# Minibinder variants against RimM

The target is ribosome maturation factor RimM from Lactococcus lactis subsp. cremoris.

Target sequence: MFEEIFTQDDEKNEQFDVGVFLRKHDNFRLYEMTDERGRLLSISVINDEAITKIVKKDDYLDYIEFYKNSLEKVNTYDPLKLRQNFDVERFNFSKLKGQLVNTLYGDEEFWDLSEVIEVNDKTITLKAVETPLFSTVNGIEKDLPLENFVTIEILSVELELLSKKLGYRTYGK

Starting binder: RAELQRAILAAIDEGDYPRLARLYSEYATAKGERPPPRYTESQLRFVAAESRYLATRGRRPRDR

Co-folded model of the target and the binder:
Amino acid sequence: MFEEIFTQDDEKNEQFDVGVFLRKHDNFRLYEMTDERGRLLSISVINDEAITKIVKKDDYLDYIEFYKNSLEKVNTYDPLKLRQNFDVERFNFSKLKGQLVNTLYGDEEFWDLSEVIEVNDKTITLKAVETPLFSTVNGIEKDLPLENFVTIEILSVELELLSKKLGYRTYGK
Amino acid sequence: RAELQRAILAAIDEGDYPRLARLYSEYATAKGERPPPRYTESQLRFVAAESRYLATRGRRPRDR
Repeated sequence: MFEEIFTQDDEKNEQFDVGVFLRKHDNFRLYEMTDERGRLLSISVINDEAITKIVKKDDYLDYIEFYKNSLEKVNTYDPLKLRQNFDVERFNFSKLKGQLVNTLYGDEEFWDLSEVIEVNDKTITLKAVETPLFSTVNGIEKDLPLENFVTIEILSVELELLSKKLGYRTYGK
Repeated sequence: RAELQRAILAAIDEGDYPRLARLYSEYATAKGERPPPRYTESQLRFVAAESRYLATRGRRPRDR
């Protein structure tokens, strides 16, 4: 069942994600996320403590389910088989070491693309990844508390393609 | 750092390109990075579009 997940305070620009809940891991929820047209966007974790509201039923979610079912009939919901190849039951943050992730941290507005350098029991160390749009170098943020992240995108079409181009592994590979 | 990101988004919404250029320099410094080169207006519009993308990344607005 699809859910609408809200992680911001009540403001004019409140935004939400749409996904299927997969499993709880510690203080995080694993989700299979979709875009506005019901296509698989990512496999992500959302900090349970950052969630301000969940909607489990409305006409919008009915449309998203209709889009997903229609896209599945033509094999365009998850063409890279990201969900099929993701082992929900064995997910662990330590397995992220050496891969790329997209993250939203604390009260920041911008998502970041980073390489996971190290994972400890409650922290993660990230190195900013240079892209054609931003020429950043060696931006290492050591021992960021996992509990301060709002969302960590683990697997997505974007991450699969970028990892292949830049020579990083992807989750589970 | 979040405060600078919010200021960047506000400058983009207002079309205040001189302020936006200064904010990108401040943001780079806050991240421990070299200041960006002097952007042309065209380059500022391009980088501003990337900032807006990084702020939304597939999330839906409340008014869907």

Every structure and binding outcome here is computed, and none is measured.

## Helices 1 and 3

Round 1 changes binder alanine 2 to valine and phenylalanine 46 to proline. Predicted binding shows no shift, and the starting design remains the running best. Val2 rests against the target's Asp107 and Glu108 as alanine does, while Pro46 only grazes target Leu133, suggesting that the ring's contact there is dispensable.

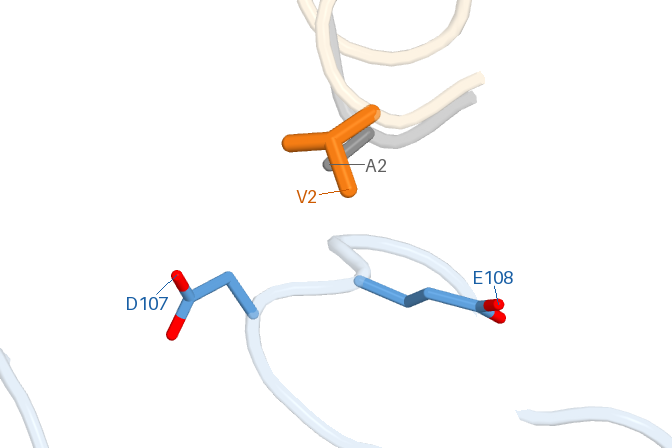
Alanine 2 to valine beside target Asp107 and Glu108, with the old side chain gray, the new one orange and target residues blue. Each close-up shows one of several predicted models, with close polar atoms joined by dashes; the text counts only contacts that most of the models share.

Round 2 changes arginine 1 to phenylalanine and glutamate 50 to methionine. With these, predicted affinity falls. Phe1 still touches the target's Glu108 but cannot replace arginine's salt bridges to Glu108, Asp112 and Glu141, and Met50 leaves target Leu133. Either loss could contribute.

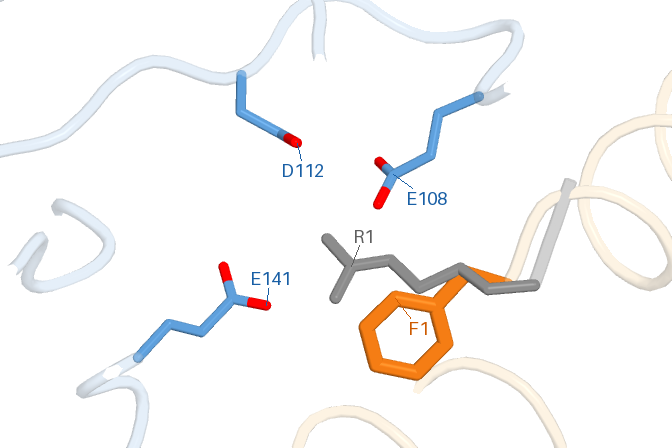
Arginine 1 to phenylalanine, with target Glu108, Asp112 and Glu141.

In round 3, changing isoleucine 8 to alanine and phenylalanine 46 to tyrosine is expected to reduce affinity greatly. The variant cannot be placed reliably, so its contacts are unknown. Ile8 normally lies against the target's Phe110, and alanine may be too small to cover that ring.

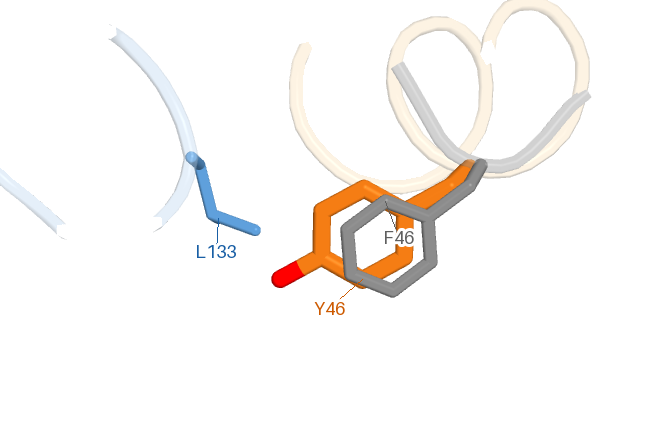
Phenylalanine 46 to tyrosine near target Leu133, overlaid on the earlier pose.

Round 4 changes glutamine 5 to valine and arginine 6 to histidine. The variant's modelled affinity is far lower than that of the running best, and no dependable pose emerges. Gln5 normally hydrogen bonds to the target's Glu108 and the backbone of Glu109 and Phe110, which a valine side chain cannot do. Mostly neutral histidine is also a poor substitute for Arg6 in its salt bridge to target Glu109.

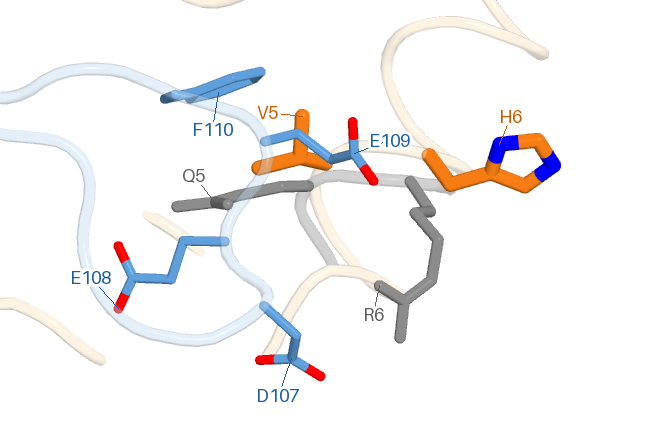
Glutamine 5 to valine and arginine 6 to histidine, overlaid on the earlier pose by target Asp107 through Phe110.

Round 5 changes both arginine 1 and arginine 6 to tyrosine. Predicted binding moves sharply downward, and the binder's placement becomes uncertain. Removing both positive charges plausibly weakens its attraction to the target's acidic loop around Glu108 and Glu109.

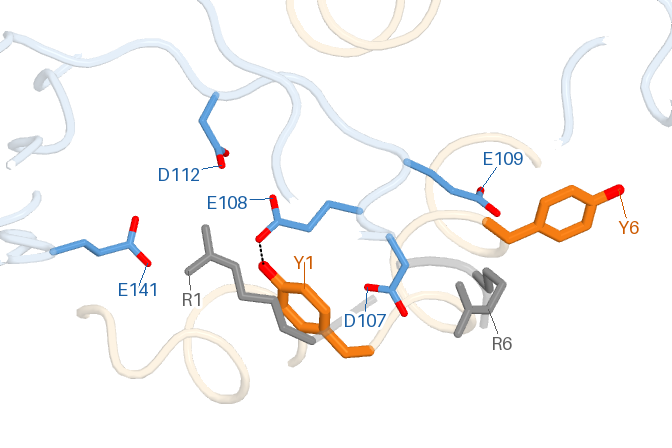
Arginines 1 and 6 to tyrosine, with target Glu108, Glu109, Asp112 and Glu141.

## The loop after helix 2 and the Phe110 patch

Round 6 changes glutamate 33 to phenylalanine. Predicted affinity rises, and this variant becomes the running best. Glu33 touches only the target's Thr136, whereas the ring also reaches Ala128, Val129 and Phe134. Binder Gly32 and Arg34 gain backbone hydrogen bonds to target Val137 and Ser135, and binder Lys31 gains a salt bridge to target Asp112. A hydrophobic side chain seems to suit this largely nonpolar patch and draw the two loops together.

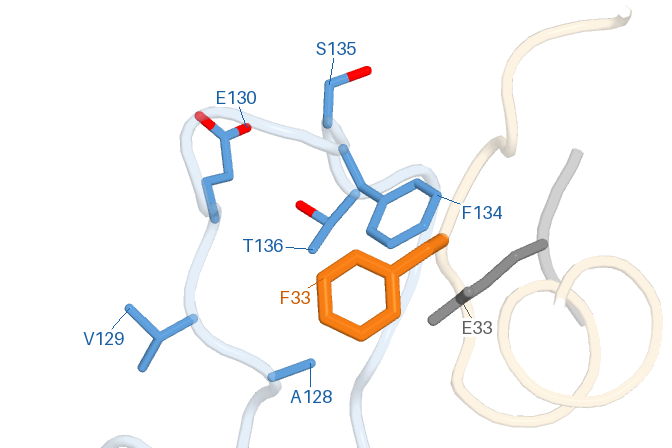
Glutamate 33 to phenylalanine, with target Ala128, Val129, Phe134 and Thr136.

In round 7, changing lysine 31 to tyrosine and arginine 59 to phenylalanine is predicted to cut affinity severely. Tyr31 makes a hydrogen bond to target Asp112 in place of the salt bridge, and binder Gly32 and Arg34 lose their new backbone partners. Phe59 settles against the target's Val18, Asp35, Glu36 and Tyr60. Both regions rearrange, so the cost cannot be assigned to one change.

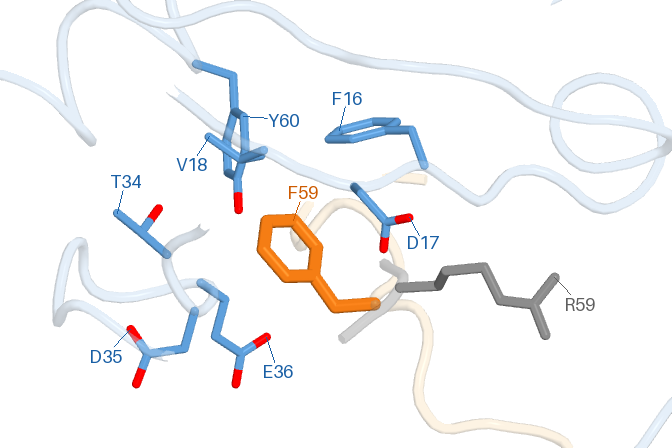
Arginine 59 to phenylalanine, with target Phe16, Val18, Asp35, Glu36 and Tyr60.

Round 8 changes leucine 9 to glycine alone. Computed affinity is far below that of the running best. Leu9 covers the target's Glu109 and Phe110, while glycine holds no lasting contact. Lost hydrophobic burial is a likely cause, and glycine may also loosen helix 1.

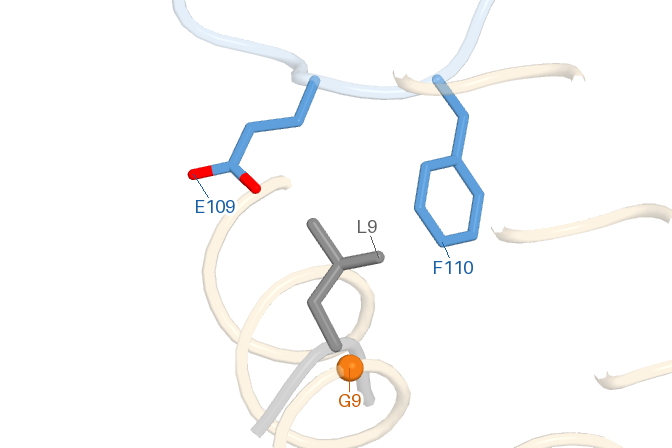
Leucine 9 to glycine, with target Glu109 and Phe110.

Round 9 changes alanine 2 to leucine and leucine 54 to arginine. The direction of predicted binding is downward. Arg54 keeps the contact with target Phe110 and the backbone bond to Trp111, but brings charge into a hydrophobic cluster. Leu2 reaches target Glu109 while binder Gln5 loses some packing, so either change may be responsible.

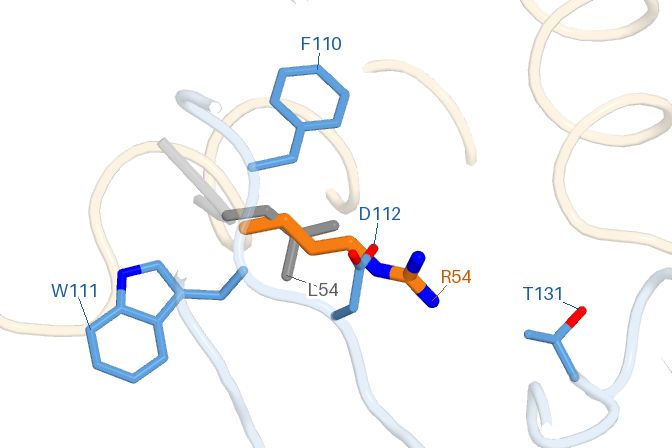
Leucine 54 to arginine, with target Phe110, Trp111, Asp112 and Thr131.

Round 10 changes phenylalanine 33 to arginine and leucine 54 to asparagine. With this pair, modelled affinity falls steeply. Arg33 trades the ring's broad packing for a salt bridge to target Glu130, and Asn54 loses touch with target Phe110. The new charge pair apparently cannot repay the loss of nonpolar contact.

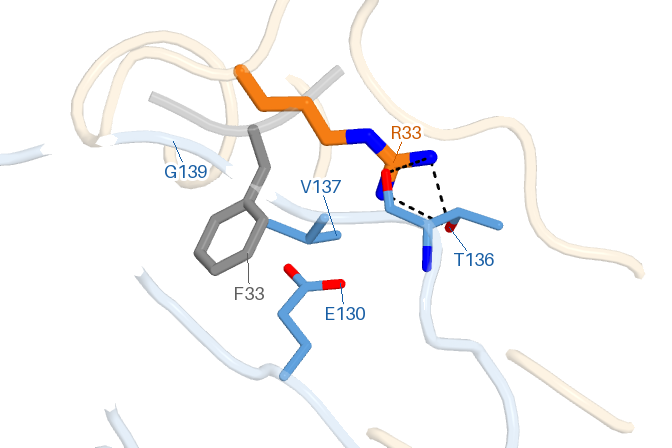
Phenylalanine 33 to arginine near target Glu130 and Thr136, with the old binder laid onto the new pose.

In round 11, changing isoleucine 8 to threonine and glycine 32 to leucine is expected to weaken binding greatly. No trustworthy complex results. Threonine offers target Phe110 less hydrophobic surface, and leucine may resist the loop shape that lets Gly32 bond to target Val137.

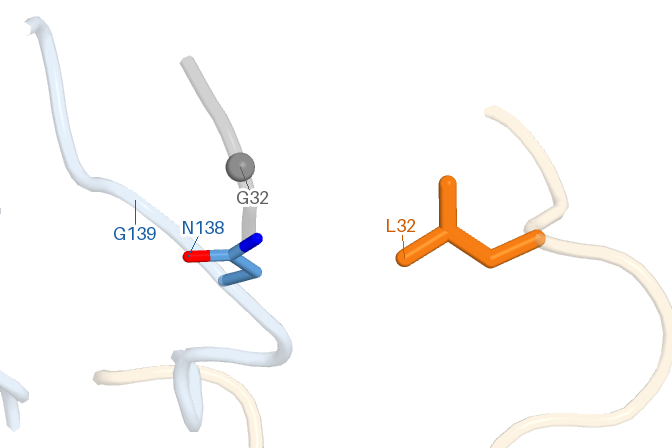
Glycine 32 to leucine near target Asn138 and Gly139, overlaid on the earlier pose.

## The binder's two ends and the acidic patches

Round 12 changes glutamine 5 to arginine and arginine 60 to leucine. Predicted affinity is far lower than for the running best, and the pose is unresolved. Arginine may not fit the hydrogen bond network of Gln5, and leucine cannot make the side-chain bonds that binder Arg60 forms with the target's Thr34, Asp35 and Tyr60.

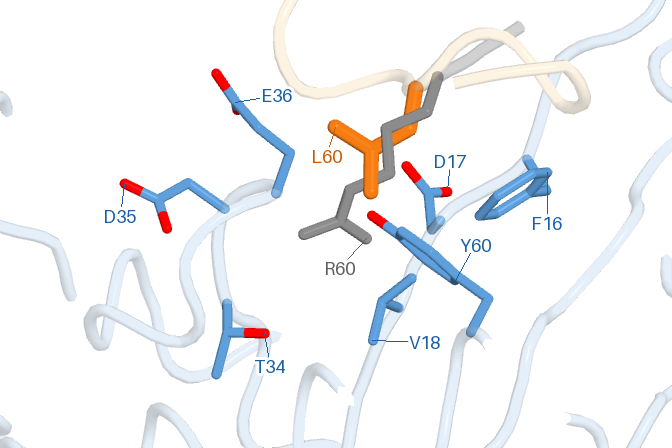
Arginine 60 to leucine, with target Phe16, Thr34, Asp35 and Tyr60.

Round 13 changes phenylalanine 46 to glutamate and arginine 60 to glutamine. Predicted binding moves upward, and both changes join Phe33 in the running best. Glu46 gives up target Leu133. Gln60 retains arginine's packing and the hydrogen bonds to the target's Tyr60 and the backbones of Phe16 and Thr34, so positive charge looks unnecessary here. Binder Arg59 gains a salt bridge to target Asp10, which may help, though neither change is tested alone.

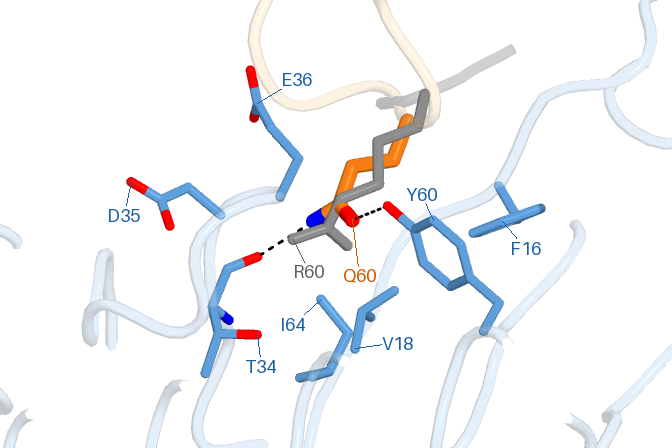
Arginine 60 to glutamine, with target Phe16, Val18, Thr34 and Tyr60.

Round 14 changes arginine 1 to methionine and tyrosine 39 to phenylalanine. Computed affinity rises, and both are carried forward. Met1 lies against target Glu108 without arginine's salt bridges, while binder Lys31 now pairs with that glutamate. Phe39 presses on target Phe134, which tyrosine only brushes. The closer packing and the compensating salt bridge may both contribute.

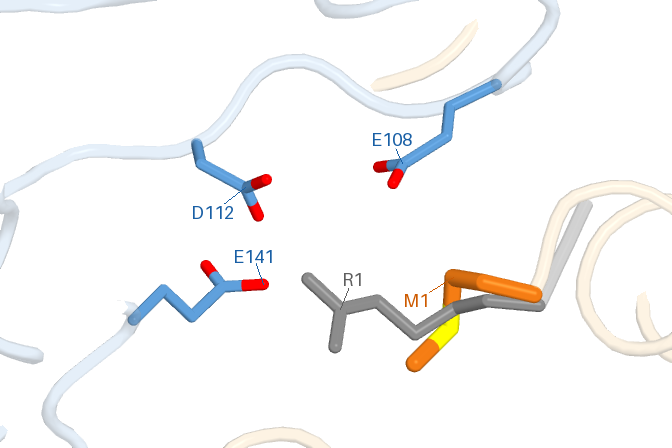
Arginine 1 to methionine, with target Glu108, Asp112 and Glu141.

In round 15, changing alanine 2 to glycine and arginine 57 to alanine is predicted to reduce affinity. Arg57 lies along the target's Asn102 and Trp111 and pairs with Glu153 and Glu158, whereas Ala57 offers only a backbone bond to Trp111. Those losses probably outweigh the new bonds from binder Gly2 and Arg6 to target Asp107.

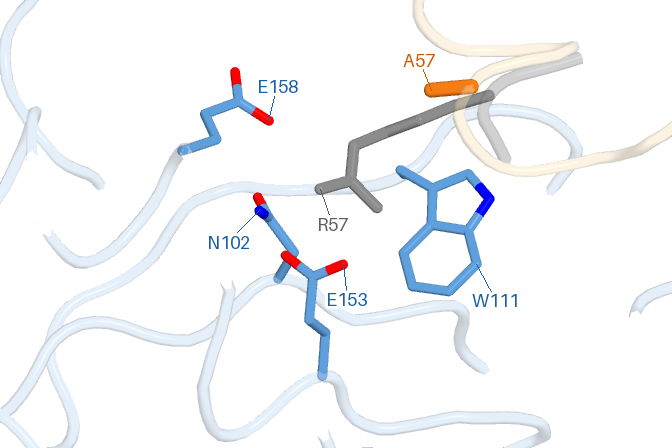
Arginine 57 to alanine, with target Asn102, Trp111, Glu153 and Glu158.

Round 16 changes methionine 1 to tryptophan and arginine 34 to phenylalanine. Modelled affinity is much lower than that of the running best. Phe34 keeps the backbone bond to target Ser135 but loses the side-chain one. Trp1 still touches target Glu108, yet binder Gln5 and Lys31 both lose their bonds to it, perhaps through crowding.

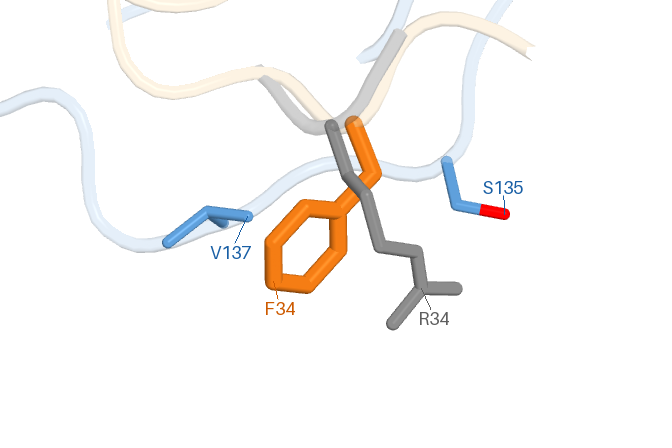
Arginine 34 to phenylalanine, with target Ser135 and Val137.

Round 17 changes lysine 31 to arginine and leucine 54 to asparagine. Predicted binding shifts downward. Arg31 keeps the salt bridge to target Asp112 but loses the one to Glu108. Asn54 holds its backbone bond to target Trp111 without leucine's packing there, and its polar amide probably suits target Phe110 less well.

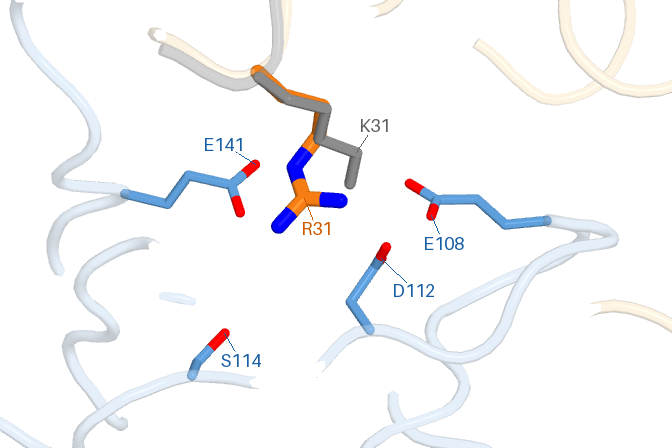
Lysine 31 to arginine, with target Glu108, Asp112, Ser114 and Glu141.

Round 18 changes only lysine 31 to histidine. With it, predicted affinity falls sharply. Salt bridges to the target's Glu108 and Asp112 give way to a hydrogen bond with Asp112, suggesting that this position needs both reach and positive charge.

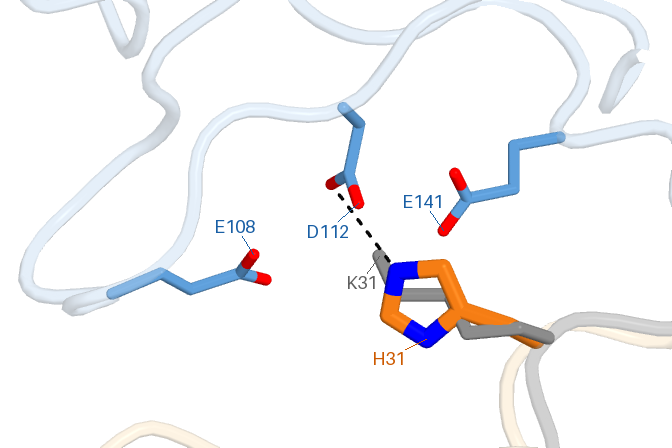
Lysine 31 to histidine, with target Glu108, Asp112 and Glu141.

## The whole interface

The overall best is the round 14 variant, which differs from the start by Met1, Phe33, Phe39, Glu46 and Gln60. It is predicted to bind far better than the starting design, with a confidently modelled interface.

Final binder: MAELQRAILAAIDEGDYPRLARLYSEYATAKGFRPPPRFTESQLREVAAESRYLATRGRQPRDR

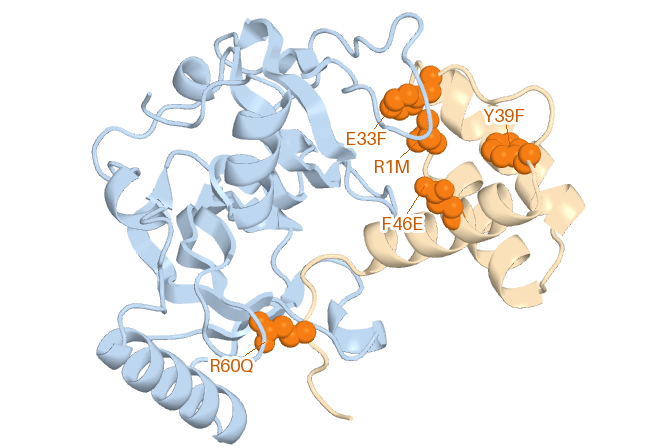
The final complex, with the target pale blue, the binder pale orange and side chains that differ from the start as orange spheres.

The predictions favor hydrophobic cover for two target loops. Binder Ile8, Leu9 and Leu54 surround the target's Phe110, while binder Phe33 and Phe39 meet its Phe134. Single changes support leucine at 9, phenylalanine at 33 and lysine at 31, which bridges target Glu108 and Asp112. The other preferences rest on paired changes.

Among the remaining polar contacts, the predictions favor Gln5 and Arg6 facing the target's acidic loop, Arg34 bonding to its Ser135, and Arg57 pairing with its Glu153 and Glu158. They also favor a hydrogen bonding side chain such as glutamine at binder position 60 and glycine at 32. Position 46 needs no ring, and position 1 accepts methionine, although every variant with an aromatic residue there fares worse. The changes to avoid are small or polar side chains in place of those hydrophobic residues, and loss of positive charge at 6, 31 or 57.